Mutations in a helical minibinder against a TrmB N-terminal domain protein

A lone tryptophan, set among aliphatic and charged helical side chains, marked the binding site on the target, a transcription regulator TrmB N-terminal domain-containing protein. Every structure and binding effect described here was computed, not measured.

Target sequence: MAKRVYIADMEKALKEGKKPIELLNVILGFLNFKPIEIKIYNLLLNSSLTIKQIQNLLNLSERTIRKYIRRLDQEGFIIKKVEEGKRLKYVYTAVPVQEAWKKVKRKIQEILDETTRVLK

Starting binder sequence: ENILERLKKAYRKLKRTAKKYGPTKLAFIAGTLAEYVIVIGNFIEKNDITSKEVLDWFSIVSNRVIDMINIIIKKLEQ

The predicted pose of the binder on its target:
């Protein structure tokens, strides 16, 4: 069910020439990011948003959004920025897809290198 | 036989061997990594990706995982 829908989404993205984004979303799924976390990442690719804006778009509690944002930030997939105004305002934006893909490749390479060293 | 099929074959043999002789931490790590690379390989084939960078990376990683799996299988069987 979820697997079937996932494959169809990837085929559609290929017709639209969005192969790098869809590959990254596949890999995020296997890294156990929840569908909502992947949705937040994709939302932040298109816009820099505050926690309140994300809450309103997704109709989720502040605590829930901050939990997902914390995990995405810890894994290096989003960036927190200070936006100037009369009050300090934090906005979040996604790391570009190419940079996120480089992080995944680097992690795989690191695991391979360490495992190879241990096996010798 | 292409590299993805070789990887899948190695992965299946690793799982059978670990079940028969008792899994190790290294067998679990190698199996998990193989699963991720297989998903990437299935995506590459399904979508006819022709990027030289992606294909070269996939080939290098897959061969390294196959080699690692074969070593682990040999150690498990001892």
């Amino acid at each position: 069910m979820a697997k079937r829908v996932y494959i169809a989404d990837m085929e559609k993205a290929l017709k639209e020439g969005k192969k790098p984004i869809e590959l990254l979303n596949v890999i995020l799924g296997f890294l156990n990011f929840k569908p909502i976390e992947i949705k937040i990442y994709n939302l932040l690719l298109n816009s820099s948003l505050t926690i309140k804006q994300i809450q309103n778009l997704l109709n989720l509690s502040e605590r829930t959004i901050r939990k997902y944002i914390r995990r995405l930030d810890q894994e290096g997939f989003i960036i927190k920025k200070v936006e100037e105004g009369k009050r300090l305002k934090y906005v979040y934006t996604a790391v570009p897809v190419q940079e996120a893909w480089k992080k995944v490749k680097r992690k795989i390479q690191e695991i391979l290198d360490e495992t190879t060293r241990v096996l010798k | 036989e292409n590299i993805l099929e070789r990887l899948k074959k190695a992965y299946r043999k690793l799982k059978r061997t670990a079940k028969k002789y008792g899994p190790t931490k290294l067998a679990f790590i190698a199996g998990t990594l193989a699963e991720y690379v297989i998903v990437i390989g299935n995506f590459i084939e399904k979508n006819d990706i022709t990027s030289k960078e992606v294909l070269d990376w996939f080939s290098i990683v897959s061969n390294r995982v196959i080699d690692m799996i074969n070593i682990i299988i040999k150690k498990l069987e001892q």

The 78-residue binder faced the target with helices 2 and 3. Each candidate was made from and compared with the reference, the best design so far. All mutations were in the binder.

1. W57Q/V65Y changed helix 3, where Trp57 lay against target Trp101, Lys105 and Ile108, and Val65 grazed target Leu112. Predicted binding was far weaker, and no reliable complex emerged. Loss of the broad indole surface was a plausible cause, although the added tyrosine could have contributed.

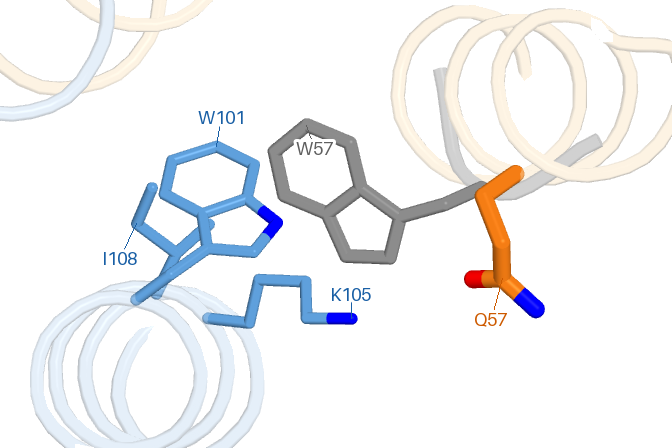
W57Q overlaid on the reference pose near Trp101, Lys105 and Ile108, with the old side chain gray, the new one orange and these target residues blue. Throughout, dashed lines are the polar contacts of just the one model drawn; the text follows the consensus of the predictions, so the two can differ.

2. R64M replaced a helix 3 arginine that touched target Leu112, formed a salt bridge with Asp113 and hydrogen-bonded to Thr116. The candidate was a poorer predicted binder, with an uncertain placement. Methionine could presumably supply nonpolar contact but not the polar bonds.

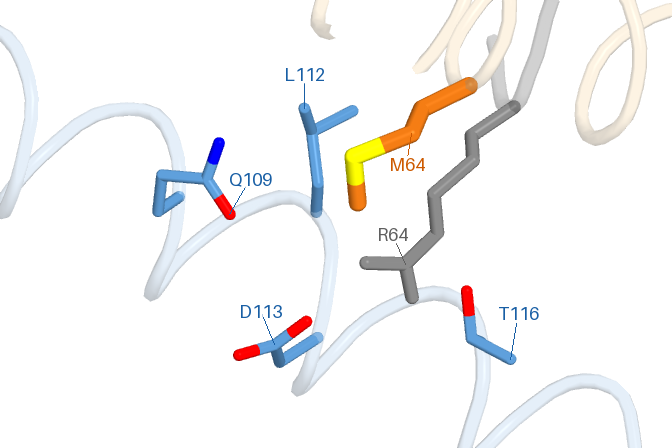
R64M beside target Gln109, Leu112, Asp113 and Thr116.

3. W57D/K75V altered Trp57, next to target Trp101, and Lys75, which rested on target Leu119 near the end of helix 3. Predicted binding was much weaker, with no dependable pose. A small, charged aspartate was probably ill suited to the surface the indole had covered.

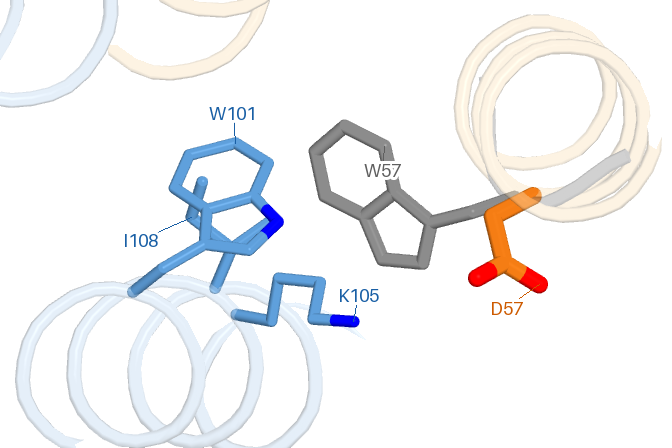
W57D overlaid on the reference pose, with target Trp101, Lys105 and Ile108.

4. R64N/I71V shortened Arg64, the partner of target Asp113, and Ile71, which met target Leu119. Predicted binding weakened, and the docking was unresolved. Asparagine may have been too short to reach the arginine's partners, though its effect was not isolated.

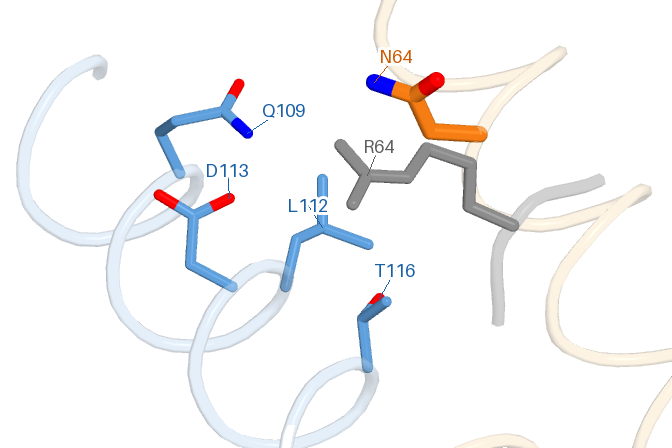
R64N with target Gln109, Leu112, Asp113 and Thr116.

5. D48E/V61Y changed a loop aspartate with no consistent target contact and a helix 3 valine lying against target Leu112. This was a poorer predicted binder that could not be placed reliably. Tyrosine may have crowded a space suited to valine.

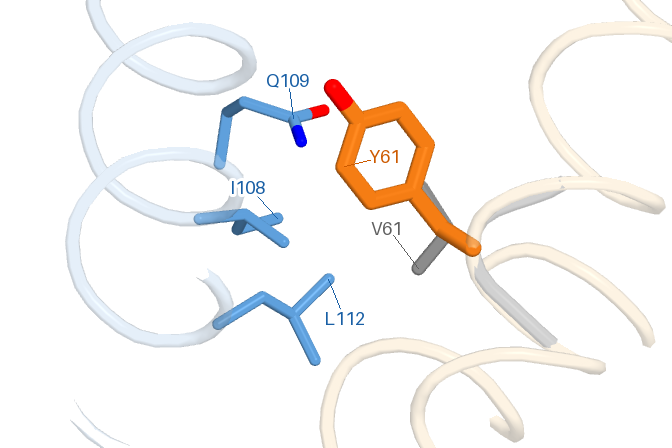
V61Y superimposed on the reference pose, with target Ile108, Gln109 and Leu112.

6. E53F/I71L replaced helix 3 residues Glu53, salt-bridged to target Lys105, and Ile71, adjacent to target Leu119. Predicted binding was far weaker, and no trustworthy pose resulted. Losing the charge pair seemed a likelier cause than the conservative leucine substitution.

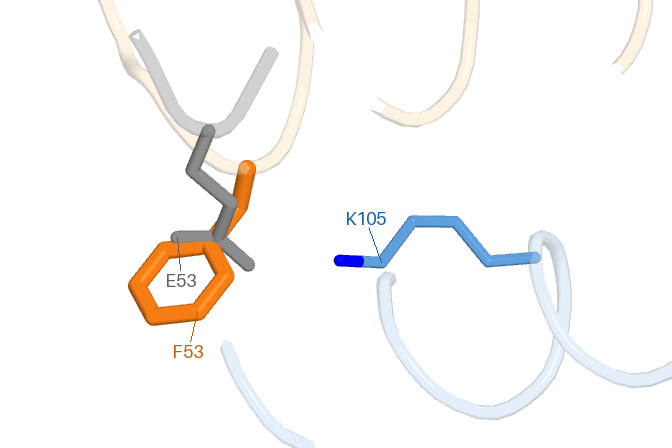
E53F overlaid on the reference pose beside target Lys105.

7. K46R/K75E exchanged a helix 2 lysine lacking steady target contact and reversed the charge of Lys75, beside target Leu119. The result was a poorer predicted binder. Its geometry was uncertain, so contacts offered no explanation.

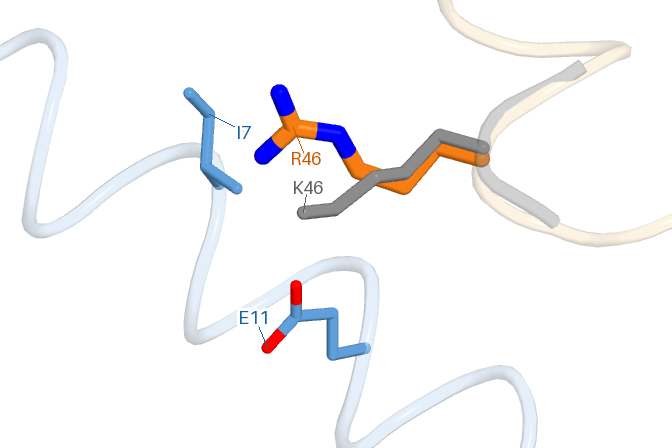
K46R superimposed on the reference pose, with target Ile7 and Glu11.

8. W57D/R64W removed both the indole against target Trp101 and the arginine paired with target Asp113. Predicted binding was much weaker, without a credible complex. The combined loss of nonpolar packing and polar bonds was probably responsible.

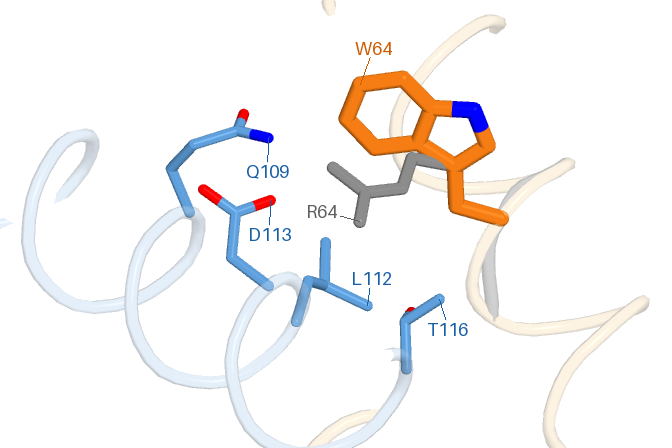
R64W overlaid on the reference pose, with target Gln109, Leu112, Asp113 and Thr116.

9. V37T/I72V changed Val37 in helix 2, which had no persistent target contact, and Ile72 in helix 3, which touched target Leu119. The modelled interface improved greatly, and this candidate became the reference. Val72 still met Leu119, while Thr37 made no steady contact. Binder Leu26 shifted from target Val118 to Leu119, and binder Leu33 gained target Thr115. The smaller valine may have let the helices settle differently, but neither mutation could be credited alone.

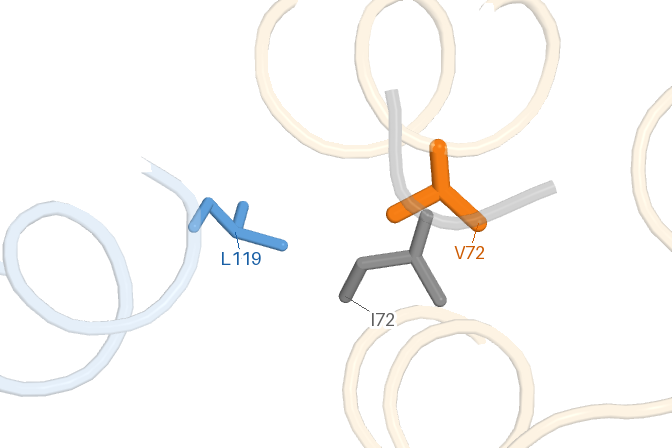
I72V beside target Leu119.

10. F43H replaced a helix 2 phenylalanine that, in the new reference, lay against target Glu22, Leu23 and Val26. The modelled interface deteriorated sharply. Histidine kept the same neighbours, suggesting that this patch favored the larger, more hydrophobic ring.

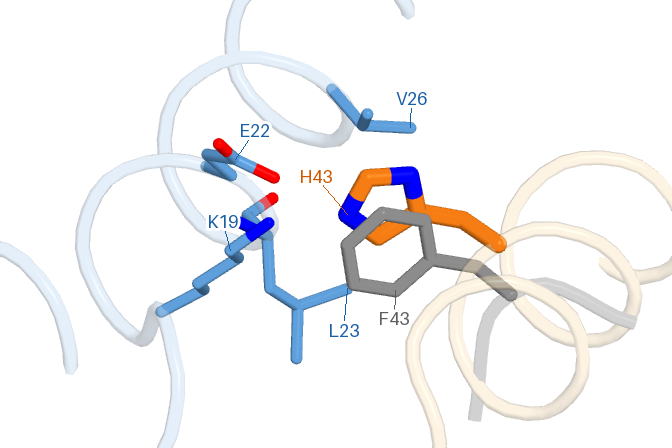
F43H with target Lys19, Glu22, Leu23 and Val26.

11. F43H/W57D combined that mutation with replacement of Trp57, which now touched target Ile27 as well as Trp101, Lys105 and Ile108. The candidate was a far poorer predicted binder. Unlike F43H alone, it had no reliable pose, consistent with Trp57 helping to seat the binder.

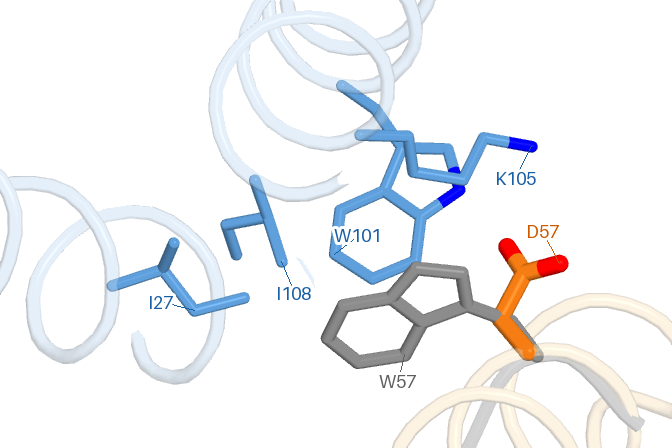
W57D superimposed on the reference pose, with target Ile27, Trp101, Lys105 and Ile108.

12. L33H/V39I altered helix 2, where Leu33 contacted target Thr115 and Val39 contacted target Phe30. The modelled interface deteriorated severely. His33 lay against target Leu112, and Ile39 had no steady partner. Helix 3 gained contacts with target Ile108, Leu112 and Lys120, but binder Phe43 lost target Val26, and target Trp101 lost its hydrogen bond to binder Glu53 and its packing with binder Val54. Either mutation might have displaced the helices.

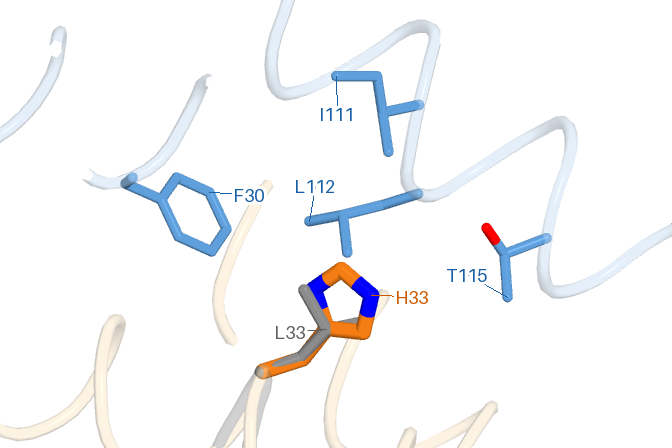
L33H with the reference binder laid onto the new pose, showing target Phe30, Ile111, Leu112 and Thr115.

13. R64A truncated the arginine that engaged target Asp113, Thr116 and both the side chain and backbone of Leu112. Predicted binding was far weaker, and the placement was uncertain. Alanine presumably gave up packing as well as polar bonds.

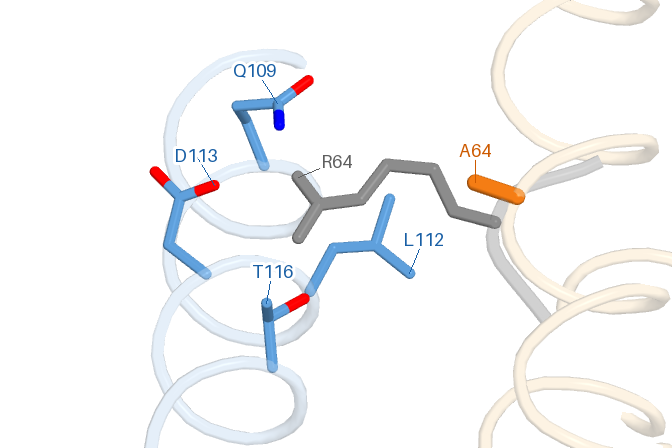
R64A near target Gln109, Leu112, Asp113 and Thr116.

14. Y36K replaced a helix 2 tyrosine resting on target Phe30. Predicted binding was stronger, and the mutation joined V37T/I72V in the reference. Lys36 still lay against Phe30 and hydrogen-bonded to its backbone and to target loop residue Asn32. Binder Val54 and Val61 gained target Leu23 and Ile108, respectively. Lysine's flexible chain probably preserved the packing while bringing its amine to nearby acceptors.

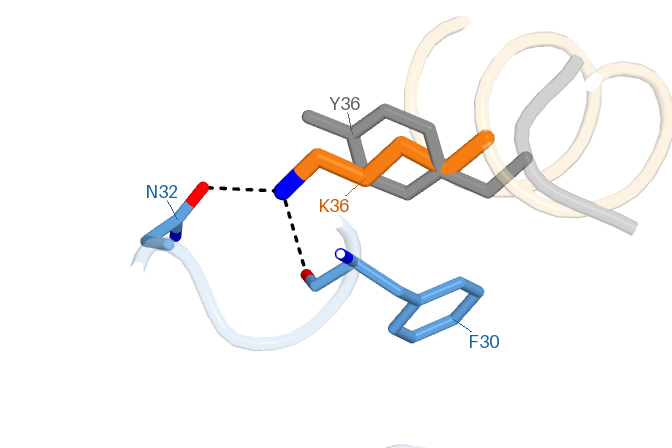
Y36K beside target Phe30 and Asn32.

15. K52L/R64Q changed a helix 3 lysine with no regular target contact and the arginine bonded to target Leu112, Asp113 and Thr116. Predicted binding was essentially unchanged, and the reference was retained. Gln64 lay against Leu112 and hydrogen-bonded to its backbone and to target Gln109, Asp113 and Thr116. Binder Ile71 gained target Leu119 and Lys120, and binder Lys75 bonded to the Leu119 backbone. These interactions may have offset the lost salt bridge.

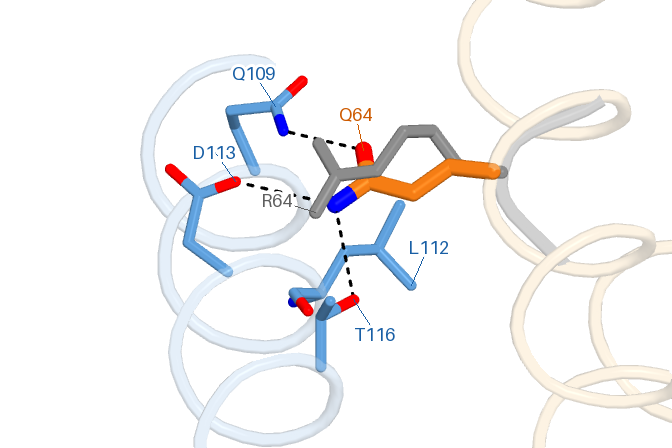
R64Q with target Gln109, Leu112, Asp113 and Thr116.

16. E53P/K75L replaced Glu53, which touched and hydrogen-bonded to target Trp101 and paired with target Lys105, and Lys75, which only brushed target Leu119. The modelled interface deteriorated greatly. Neither new residue held a steady target contact. Loss of the glutamate's bonds, perhaps with helix distortion by proline, was the likelier cause.

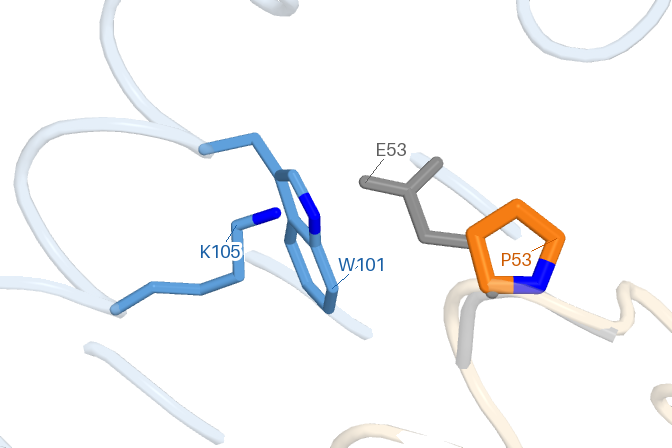
E53P near target Trp101 and Lys105.

The best design overall was candidate 14, which carried Y36K/V37T/I72V and was a far better predicted binder than the start, with a confidently modelled interface.

Final binder sequence: ENILERLKKAYRKLKRTAKKYGPTKLAFIAGTLAEKTIVIGNFIEKNDITSKEVLDWFSIVSNRVIDMINIVIKKLEQ

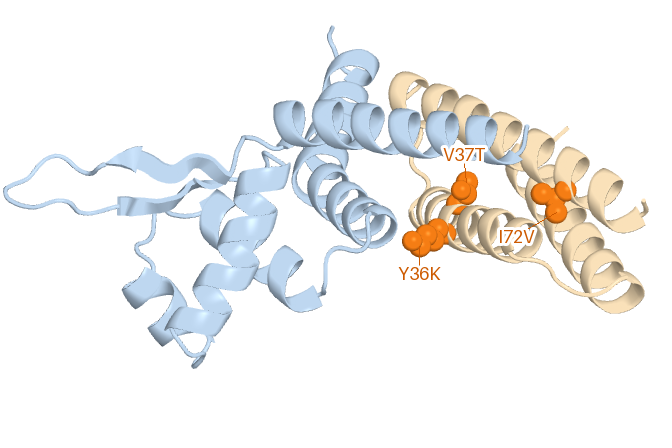
The final complex, with the target pale blue, the binder pale orange and side chains that differ from the start as orange spheres.

The predictions favored a hydrophobic binder face built around Trp57, against target Ile27, Trp101, Lys105 and Ile108, and Phe43, against target Glu22, Leu23 and Val26. Nonpolar binder residues, including Leu26, Leu33, Ile40, Val61, Met68 and Val72, extended that face across target Phe30, Leu112, Thr115 and Leu119. Val72 and Thr37 were favored as a pair and were not tested separately.

Among polar binder residues, the models favored glutamate at 53 for target Trp101 and Lys105, lysine at 36 for target Phe30 and Asn32, and a long hydrogen-bonding side chain at 64 for target Asp113 and Thr116, either arginine or, alongside K52L, glutamine. They argued directly against histidine at 43 and alanine or methionine at 64. Less certainly, because these mutations came in pairs, they disfavored smaller polar residues at 57, phenylalanine or proline at 53, tyrosine at 61 and histidine at 33.